User: The target is anti-sigma F factor.

Target sequence: MKNQMNLQFSALSQNESFARVTVASFITQLDPTMDELTEIKTVVSEAVTNAIIHGYESNSDGVVYISVTLHEDGVVELMIRDEGIGIDNVDEAKQPLYTTKPDLERSGMGFTIMENFMDEIRVESTVLEGTTLYLKKHLTNSKALCN

Starting binder sequence: MSEEERREREELTRRKRALLIRVLREEYGDMPLVPNLLYNAFEPLVAGEPGYKFVVDASDYPDVKFPDPNIKISITQN

All structures and binding effects here are computational predictions, not experimental measurements.

In the first round, how does binding shift, if at all, with p.Ile71Val in the binder?

Reply: Predicted binding shifts downward, so the starting binder remains the working design. Binder Ile71 sits in a loop and rests against target Phe18. Valine keeps that contact but is a carbon shorter, so it probably fills the space beside the ring less well.

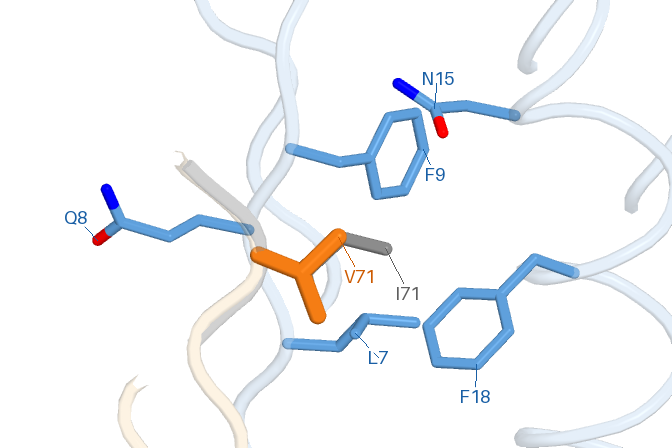
Binder p.Ile71Val, with the old side chain in gray, the new one in orange, and target residues including Phe9 and Phe18 in blue. The close-ups each come from a single predicted structure, whose polar contacts are dashed; the text goes by what most predictions agree on, which may be fewer bonds.

User: Would p.Gln77Arg make this binder worse at binding or better?

Reply: Far better, by prediction, and it joins the working design. On the binder's second strand, Gln77 lies against target Asn3. Arginine keeps that contact and adds a hydrogen bond to target Gln29, plausibly because its longer side chain carries donor groups within reach.

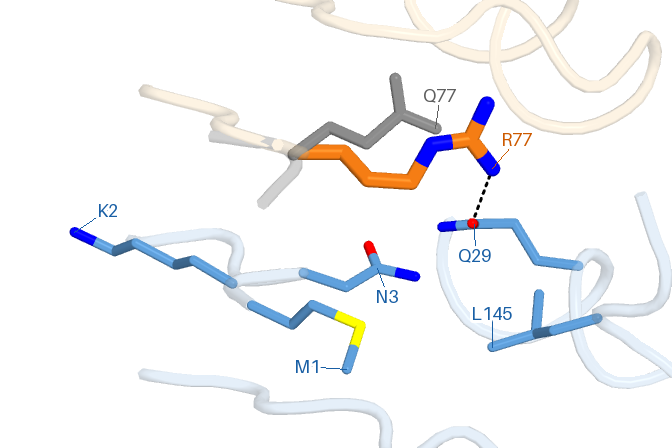
Binder p.Gln77Arg with target Lys2, Asn3 and Gln29.

User: If we swap in p.Ile73Leu, does the binder hold on any differently?

Reply: Yes, it is predicted to hold on better, and the replacement is kept. On the same strand, binder Ile73 touches target Met5 and Phe18, whereas leucine touches target Met5, Leu7 and Thr22. The side chains are equal in size, so branching farther from the backbone seems to suit this largely hydrophobic patch.

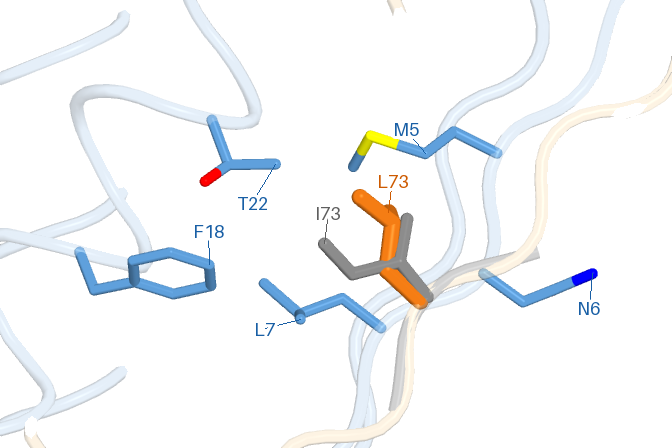
Binder p.Ile73Leu among target Met5, Leu7, Phe18 and Thr22.

User: Does p.Arg77Gln represent an improvement in binding?

Reply: No, it is a large predicted regression, so binder Arg77 stays. Glutamine still meets target Asn3, but hydrogen bonds to target Asn147 instead of Gln29. Binder Ile75 and Thr76 also lose side contacts with target Phe26 and Lys2, respectively. Arginine's advantage thus persists with binder Leu73 present.

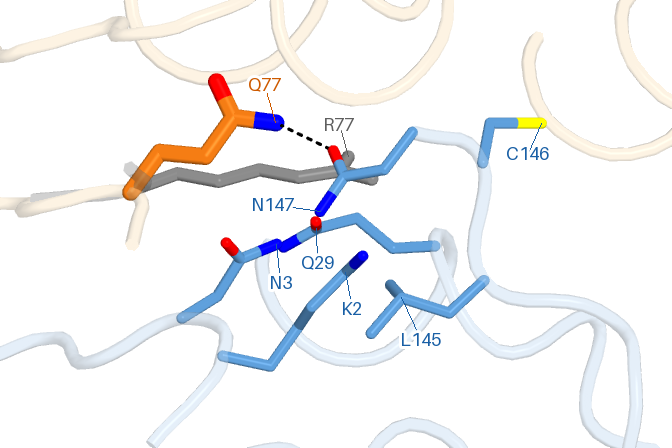
Binder p.Arg77Gln with target Asn3, Gln29 and Asn147.

User: What happens to affinity when p.Leu20Ile is introduced?

Reply: Predicted affinity falls, and leucine stays. In the binder's first helix, Leu20 lies across target Ser25 and Thr28, while isoleucine keeps only Thr28. Branching next to the backbone may fit less well between these helices.

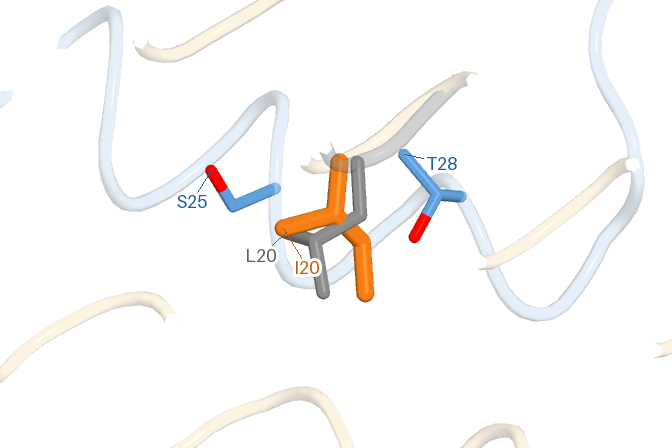
Binder p.Leu20Ile beside target Ser25 and Thr28.

User: Can you tell me how binding shifts with p.Phe42Thr?

Reply: It shifts sharply downward in the prediction, so the working design is unchanged. From the binder's second helix, Phe42 spans target Met5, Thr22, Ser25 and Phe26. Threonine retains only Ser25 and Phe26 of these, and binder Leu45 loses target Phe26. A small polar side chain apparently cannot bridge the target's helix and strand as the ring does.

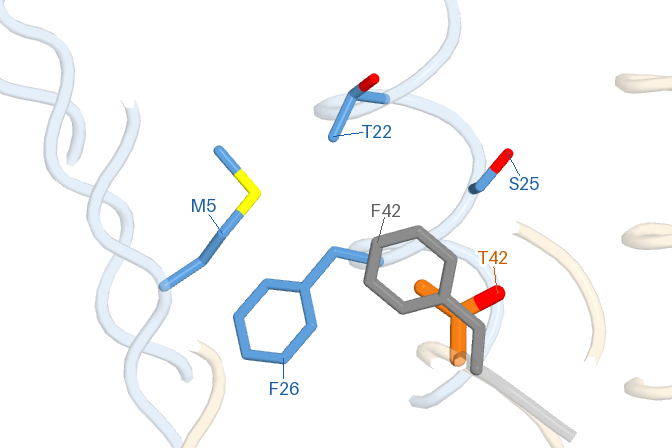
Binder p.Phe42Thr among target Met5, Thr22, Ser25 and Phe26.

User: Hypothetically, would p.Leu19Tyr make binding worse or better?

Reply: Worse, as computed, and it is dropped. Leu19, in the binder's first helix, contacts target Thr28, Asp31 and Pro32. Tyrosine trades target Asp31 for Leu37 and hydrogen bonds to the target backbone at Pro32, Thr33 and Met34. These contacts do not explain the decline, a reminder that added hydrogen bonds need not help.

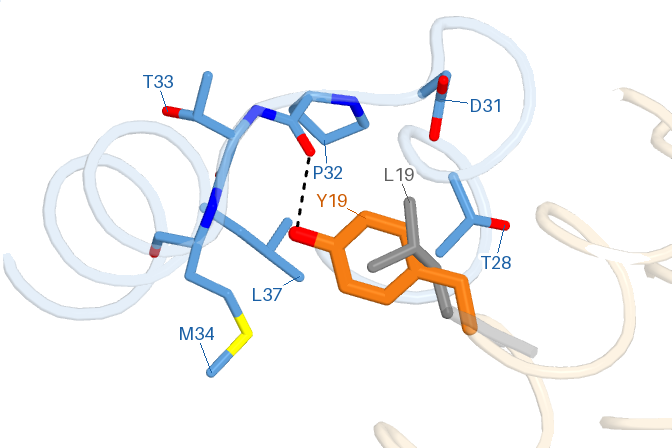
Binder p.Leu19Tyr with target Asp31, Pro32, Thr33, Met34 and Leu37.

User: With p.Leu24Ile swapped in, does the binder hold on any differently?

Reply: Not really; predicted binding is about the same, and leucine is retained. Either side chain at this position in the binder's first helix only grazes target Val21 and Ser25, which may be why the change of shape matters little.

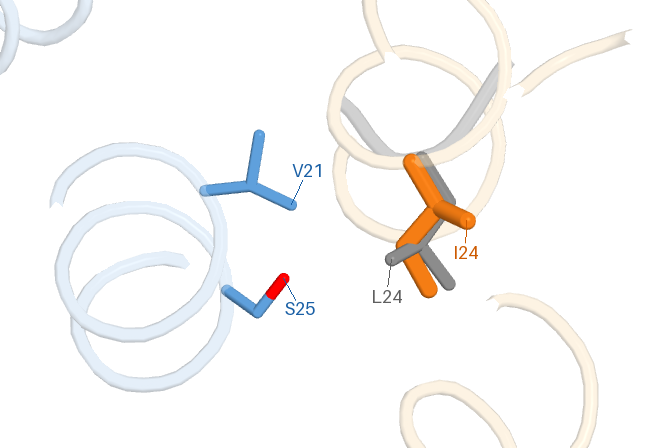
Binder p.Leu24Ile near target Val21 and Ser25.

User: Is p.Asp68Asn an improvement?

Reply: No, a large regression is predicted, and aspartate stays. Asp68, in a binder loop, hydrogen bonds to the backbone and side chain of target Ser10 and to target Asn15. Of those bonds, asparagine keeps only the one to the Ser10 side chain. Its amide replaces an acceptor oxygen with a donor group, which probably mismatches a site rich in donors.

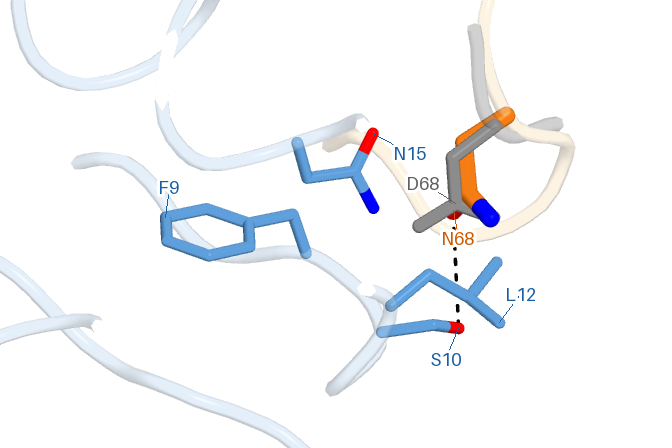
Binder p.Asp68Asn with target Ser10, Leu12 and Asn15.

User: What does p.Leu20Arg do to affinity?

Reply: Computed affinity falls steeply, so this replacement is set aside. Arginine touches target Ser25 but gives up leucine's contact with target Thr28. Together with the isoleucine round, this suggests that the site prefers leucine's shape and tolerates a long, charged side chain poorly.

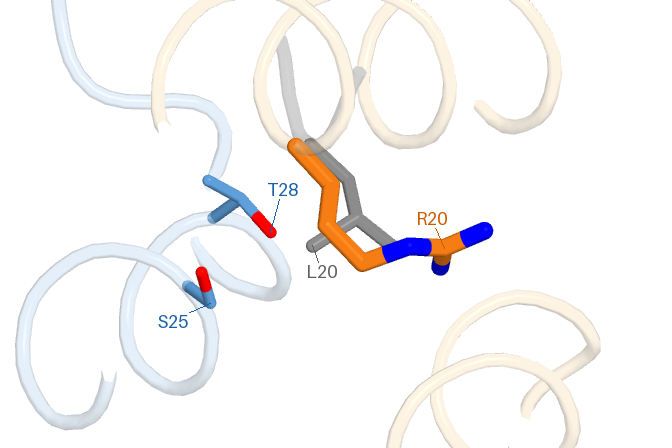
Binder p.Leu20Arg beside target Ser25 and Thr28.

User: How does binding shift, if at all, with p.Lys16Arg?

Reply: It is predicted to shift downward, and lysine stays. Lys16, in the binder's first helix, hydrogen bonds to the backbone of target Gln29 and Ala144 and lies against target Asp31. Arginine preserves the bonds, but both it and binder Arg15 lose close contact with Asp31. The charge is unchanged, so the broader tip may be unsettling the local fit.

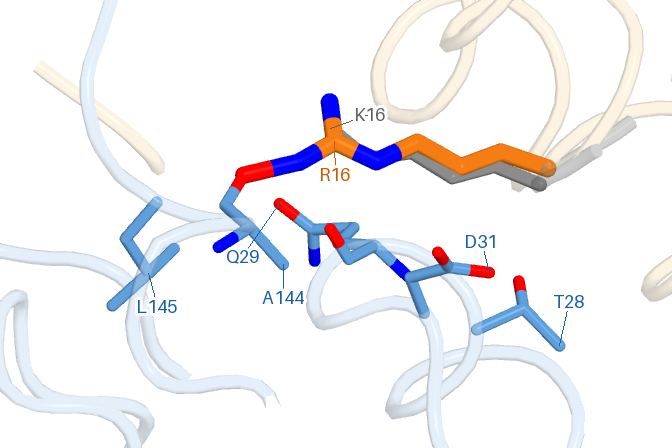
Binder p.Lys16Arg with target Gln29, Asp31 and Ala144.

User: Would p.Phe42Gln leave the binder worse or better?

Reply: Far worse in the prediction, so phenylalanine remains. Glutamine hydrogen bonds to target Thr28 but abandons the ring's contacts with target Met5, Thr22, Ser25 and Phe26. Binder Leu38 also comes away from target Phe18. As with threonine, lost hydrophobic bulk is the likely cause.

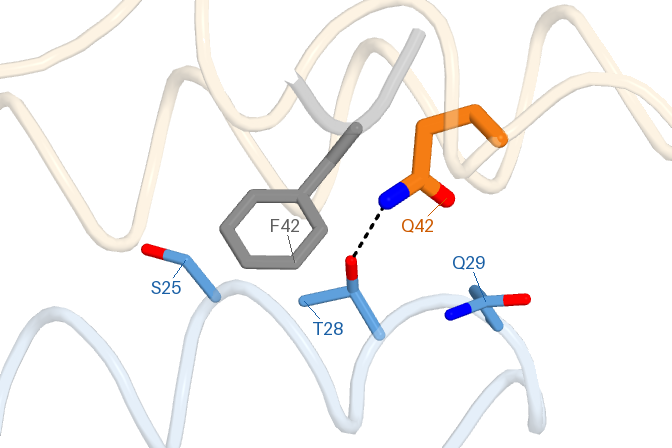
Binder p.Phe42Gln, with the old binder laid onto the new pose, beside target Ser25, Thr28 and Gln29.

User: If we swap in p.Arg77Pro, does the hold change?

Reply: Yes, the binder is expected to lose much of its hold, and arginine stays. Proline only brushes target Lys2 and Asn3, and the hydrogen bond to target Gln29 disappears. Its ring also constrains the backbone, which may disturb the binder strand where it pairs with the target's.

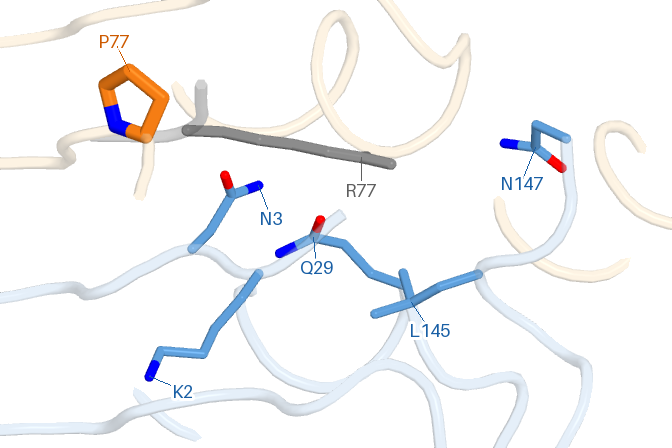
Binder p.Arg77Pro with target Lys2, Asn3 and Gln29.

User: Does p.Pro67Thr improve binding?

Reply: No, it is a predicted regression and is not kept. Binder Pro67 sits in a loop against target Phe18, while threonine merely skims target Gln14 and Asn15. Here proline probably offers a nonpolar face to the aromatic ring and helps shape the loop.

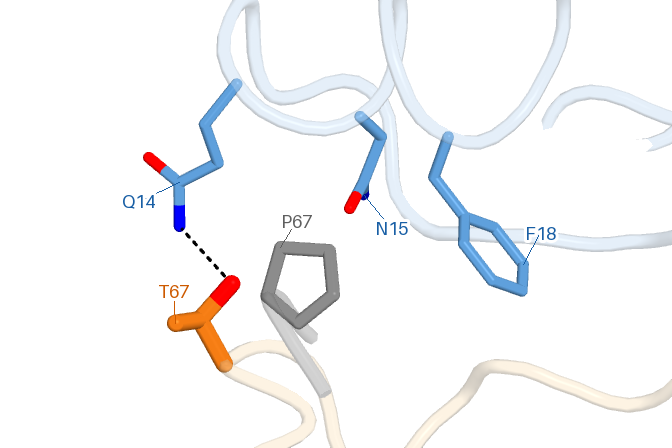
Binder p.Pro67Thr near target Gln14, Asn15 and Phe18.

User: What happens to affinity with p.Ile71Asn?

Reply: Modelled affinity falls a long way, so isoleucine stays. Asparagine makes only glancing contact with target Phe18, where isoleucine sits snugly, and binder Val34 loses that ring too. Alongside the valine round, this suggests that the position needs both sufficient size and nonpolar character.

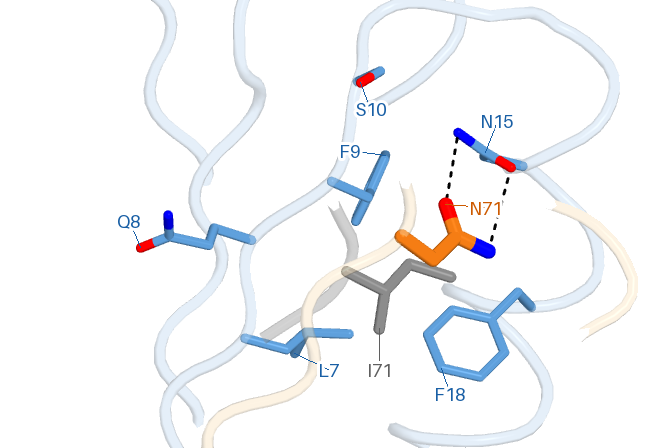
Binder p.Ile71Asn with target Phe9, Ser10, Asn15 and Phe18.

User: Which way, if any, does binding shift with p.Asp68Leu?

Reply: Strongly downward, by prediction, and the working design keeps aspartate. Leucine touches target Asn15 and Phe18, but its side chain cannot hydrogen bond to target Ser10 or Asn15. Binder Phe66 and Pro67 also lose target Phe18. Both replacements at this position point to aspartate's bonds anchoring the loop.

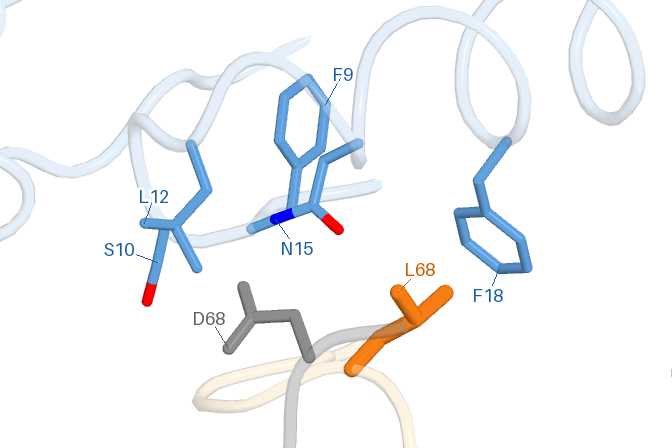
Binder p.Asp68Leu with target Ser10, Asn15 and Phe18.

User: Would p.Leu45Tyr make binding worse or better?

Reply: Much worse, as modelled, so leucine remains. Leu45, in the binder's second helix, nestles against target Phe26 and Gln29. Tyrosine keeps only the latter, and binder Arg77 loses its hydrogen bond to that same glutamine. The larger ring may crowd this shared corner of the interface.

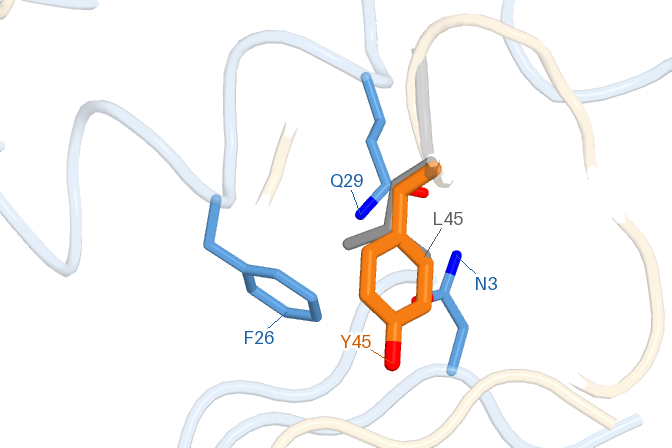
Binder p.Leu45Tyr with target Asn3, Phe26 and Gln29.

User: Does the binder hold on differently with p.Leu38Met?

Reply: Yes, its predicted hold weakens, and the replacement is dropped. Leu38, in the binder's second helix, meets target Phe18, and methionine reaches target Thr22 as well. The contacts do not account for the loss, though methionine's flexibility could carry a cost.

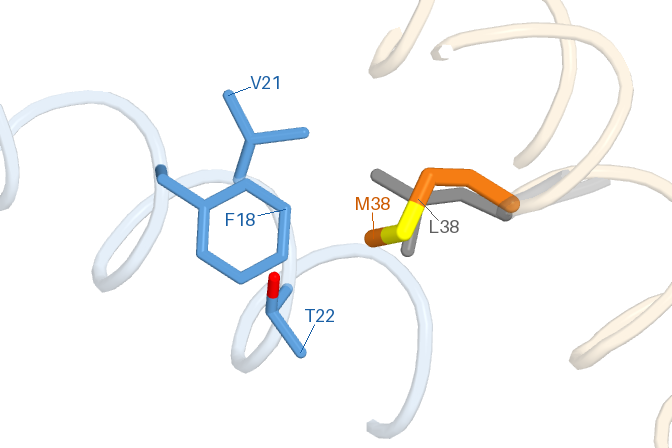
Binder p.Leu38Met beside target Phe18, Val21 and Thr22.

User: Does p.Val34Leu represent an improvement?

Reply: Yes, a predicted improvement, and it enters the working design. In the binder's second helix, valine and leucine both rest on target Phe18. No new partner explains the gain, but leucine may cover the ring more fully, and it generally suits helices better.

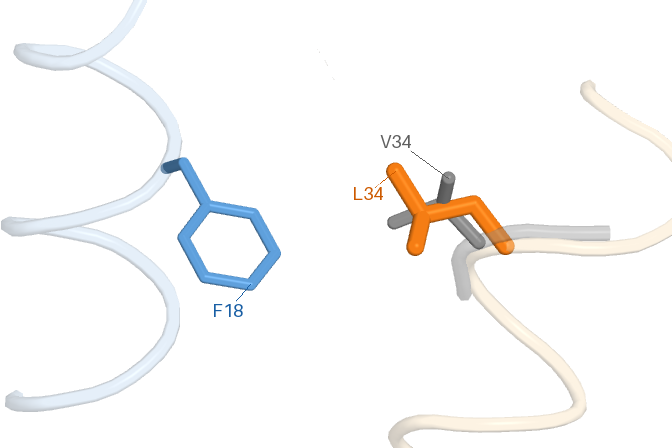
Binder p.Val34Leu beside target Phe18.

User: Which design comes out best overall?

Reply: The one carrying p.Val34Leu+p.Ile73Leu+p.Gln77Arg. It is predicted to bind far better than the starting binder, and its interface is modelled with confidence.

Final binder sequence: MSEEERREREELTRRKRALLIRVLREEYGDMPLLPNLLYNAFEPLVAGEPGYKFVVDASDYPDVKFPDPNIKLSITRN

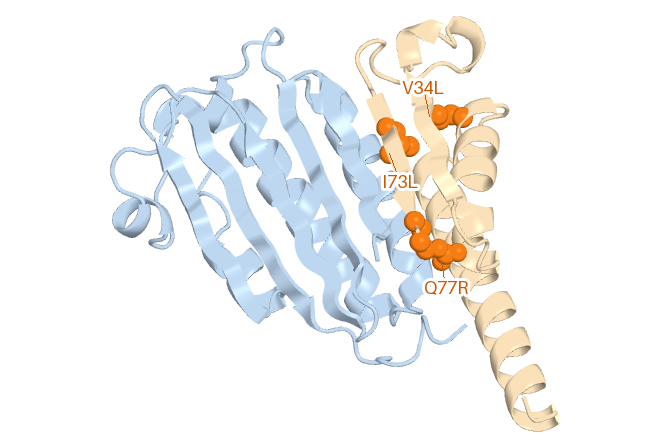
The whole final complex, with the target in pale blue, the binder in pale orange, and the side chains that differ from the start as orange spheres.

User: What does this target want from a binder?

Reply: The predictions favor closely fitted nonpolar side chains around target Phe18, supplied by binder Leu34, Leu38, Pro67 and Ile71. Next to these, they favor binder Leu73 against target Met5 and Leu7, the large ring of binder Phe42 between the target's helix and strand, and binder Leu45 on target Phe26. Along the binder's first helix, leucine is preferred to the alternatives tried at positions 19 and 20, while the peripheral position 24 accepts isoleucine about equally well.

The favored polar anchors are specific: binder Asp68 accepting hydrogen bonds from target Ser10 and Asn15, binder Arg77 reaching target Gln29, and binder Lys16 bonding to the target backbone at Gln29 and Ala144. In the modelled complex, binder residues 72 to 78 also pair backbone to backbone with target residues 8 to 2.

The predictions argue most strongly against polar or charged side chains at binder positions 20, 42 and 71, tyrosine at 45, and giving up Asp68 or Arg77. Even conservative replacements can lower predicted binding, and extra contacts alone are no guarantee of a gain.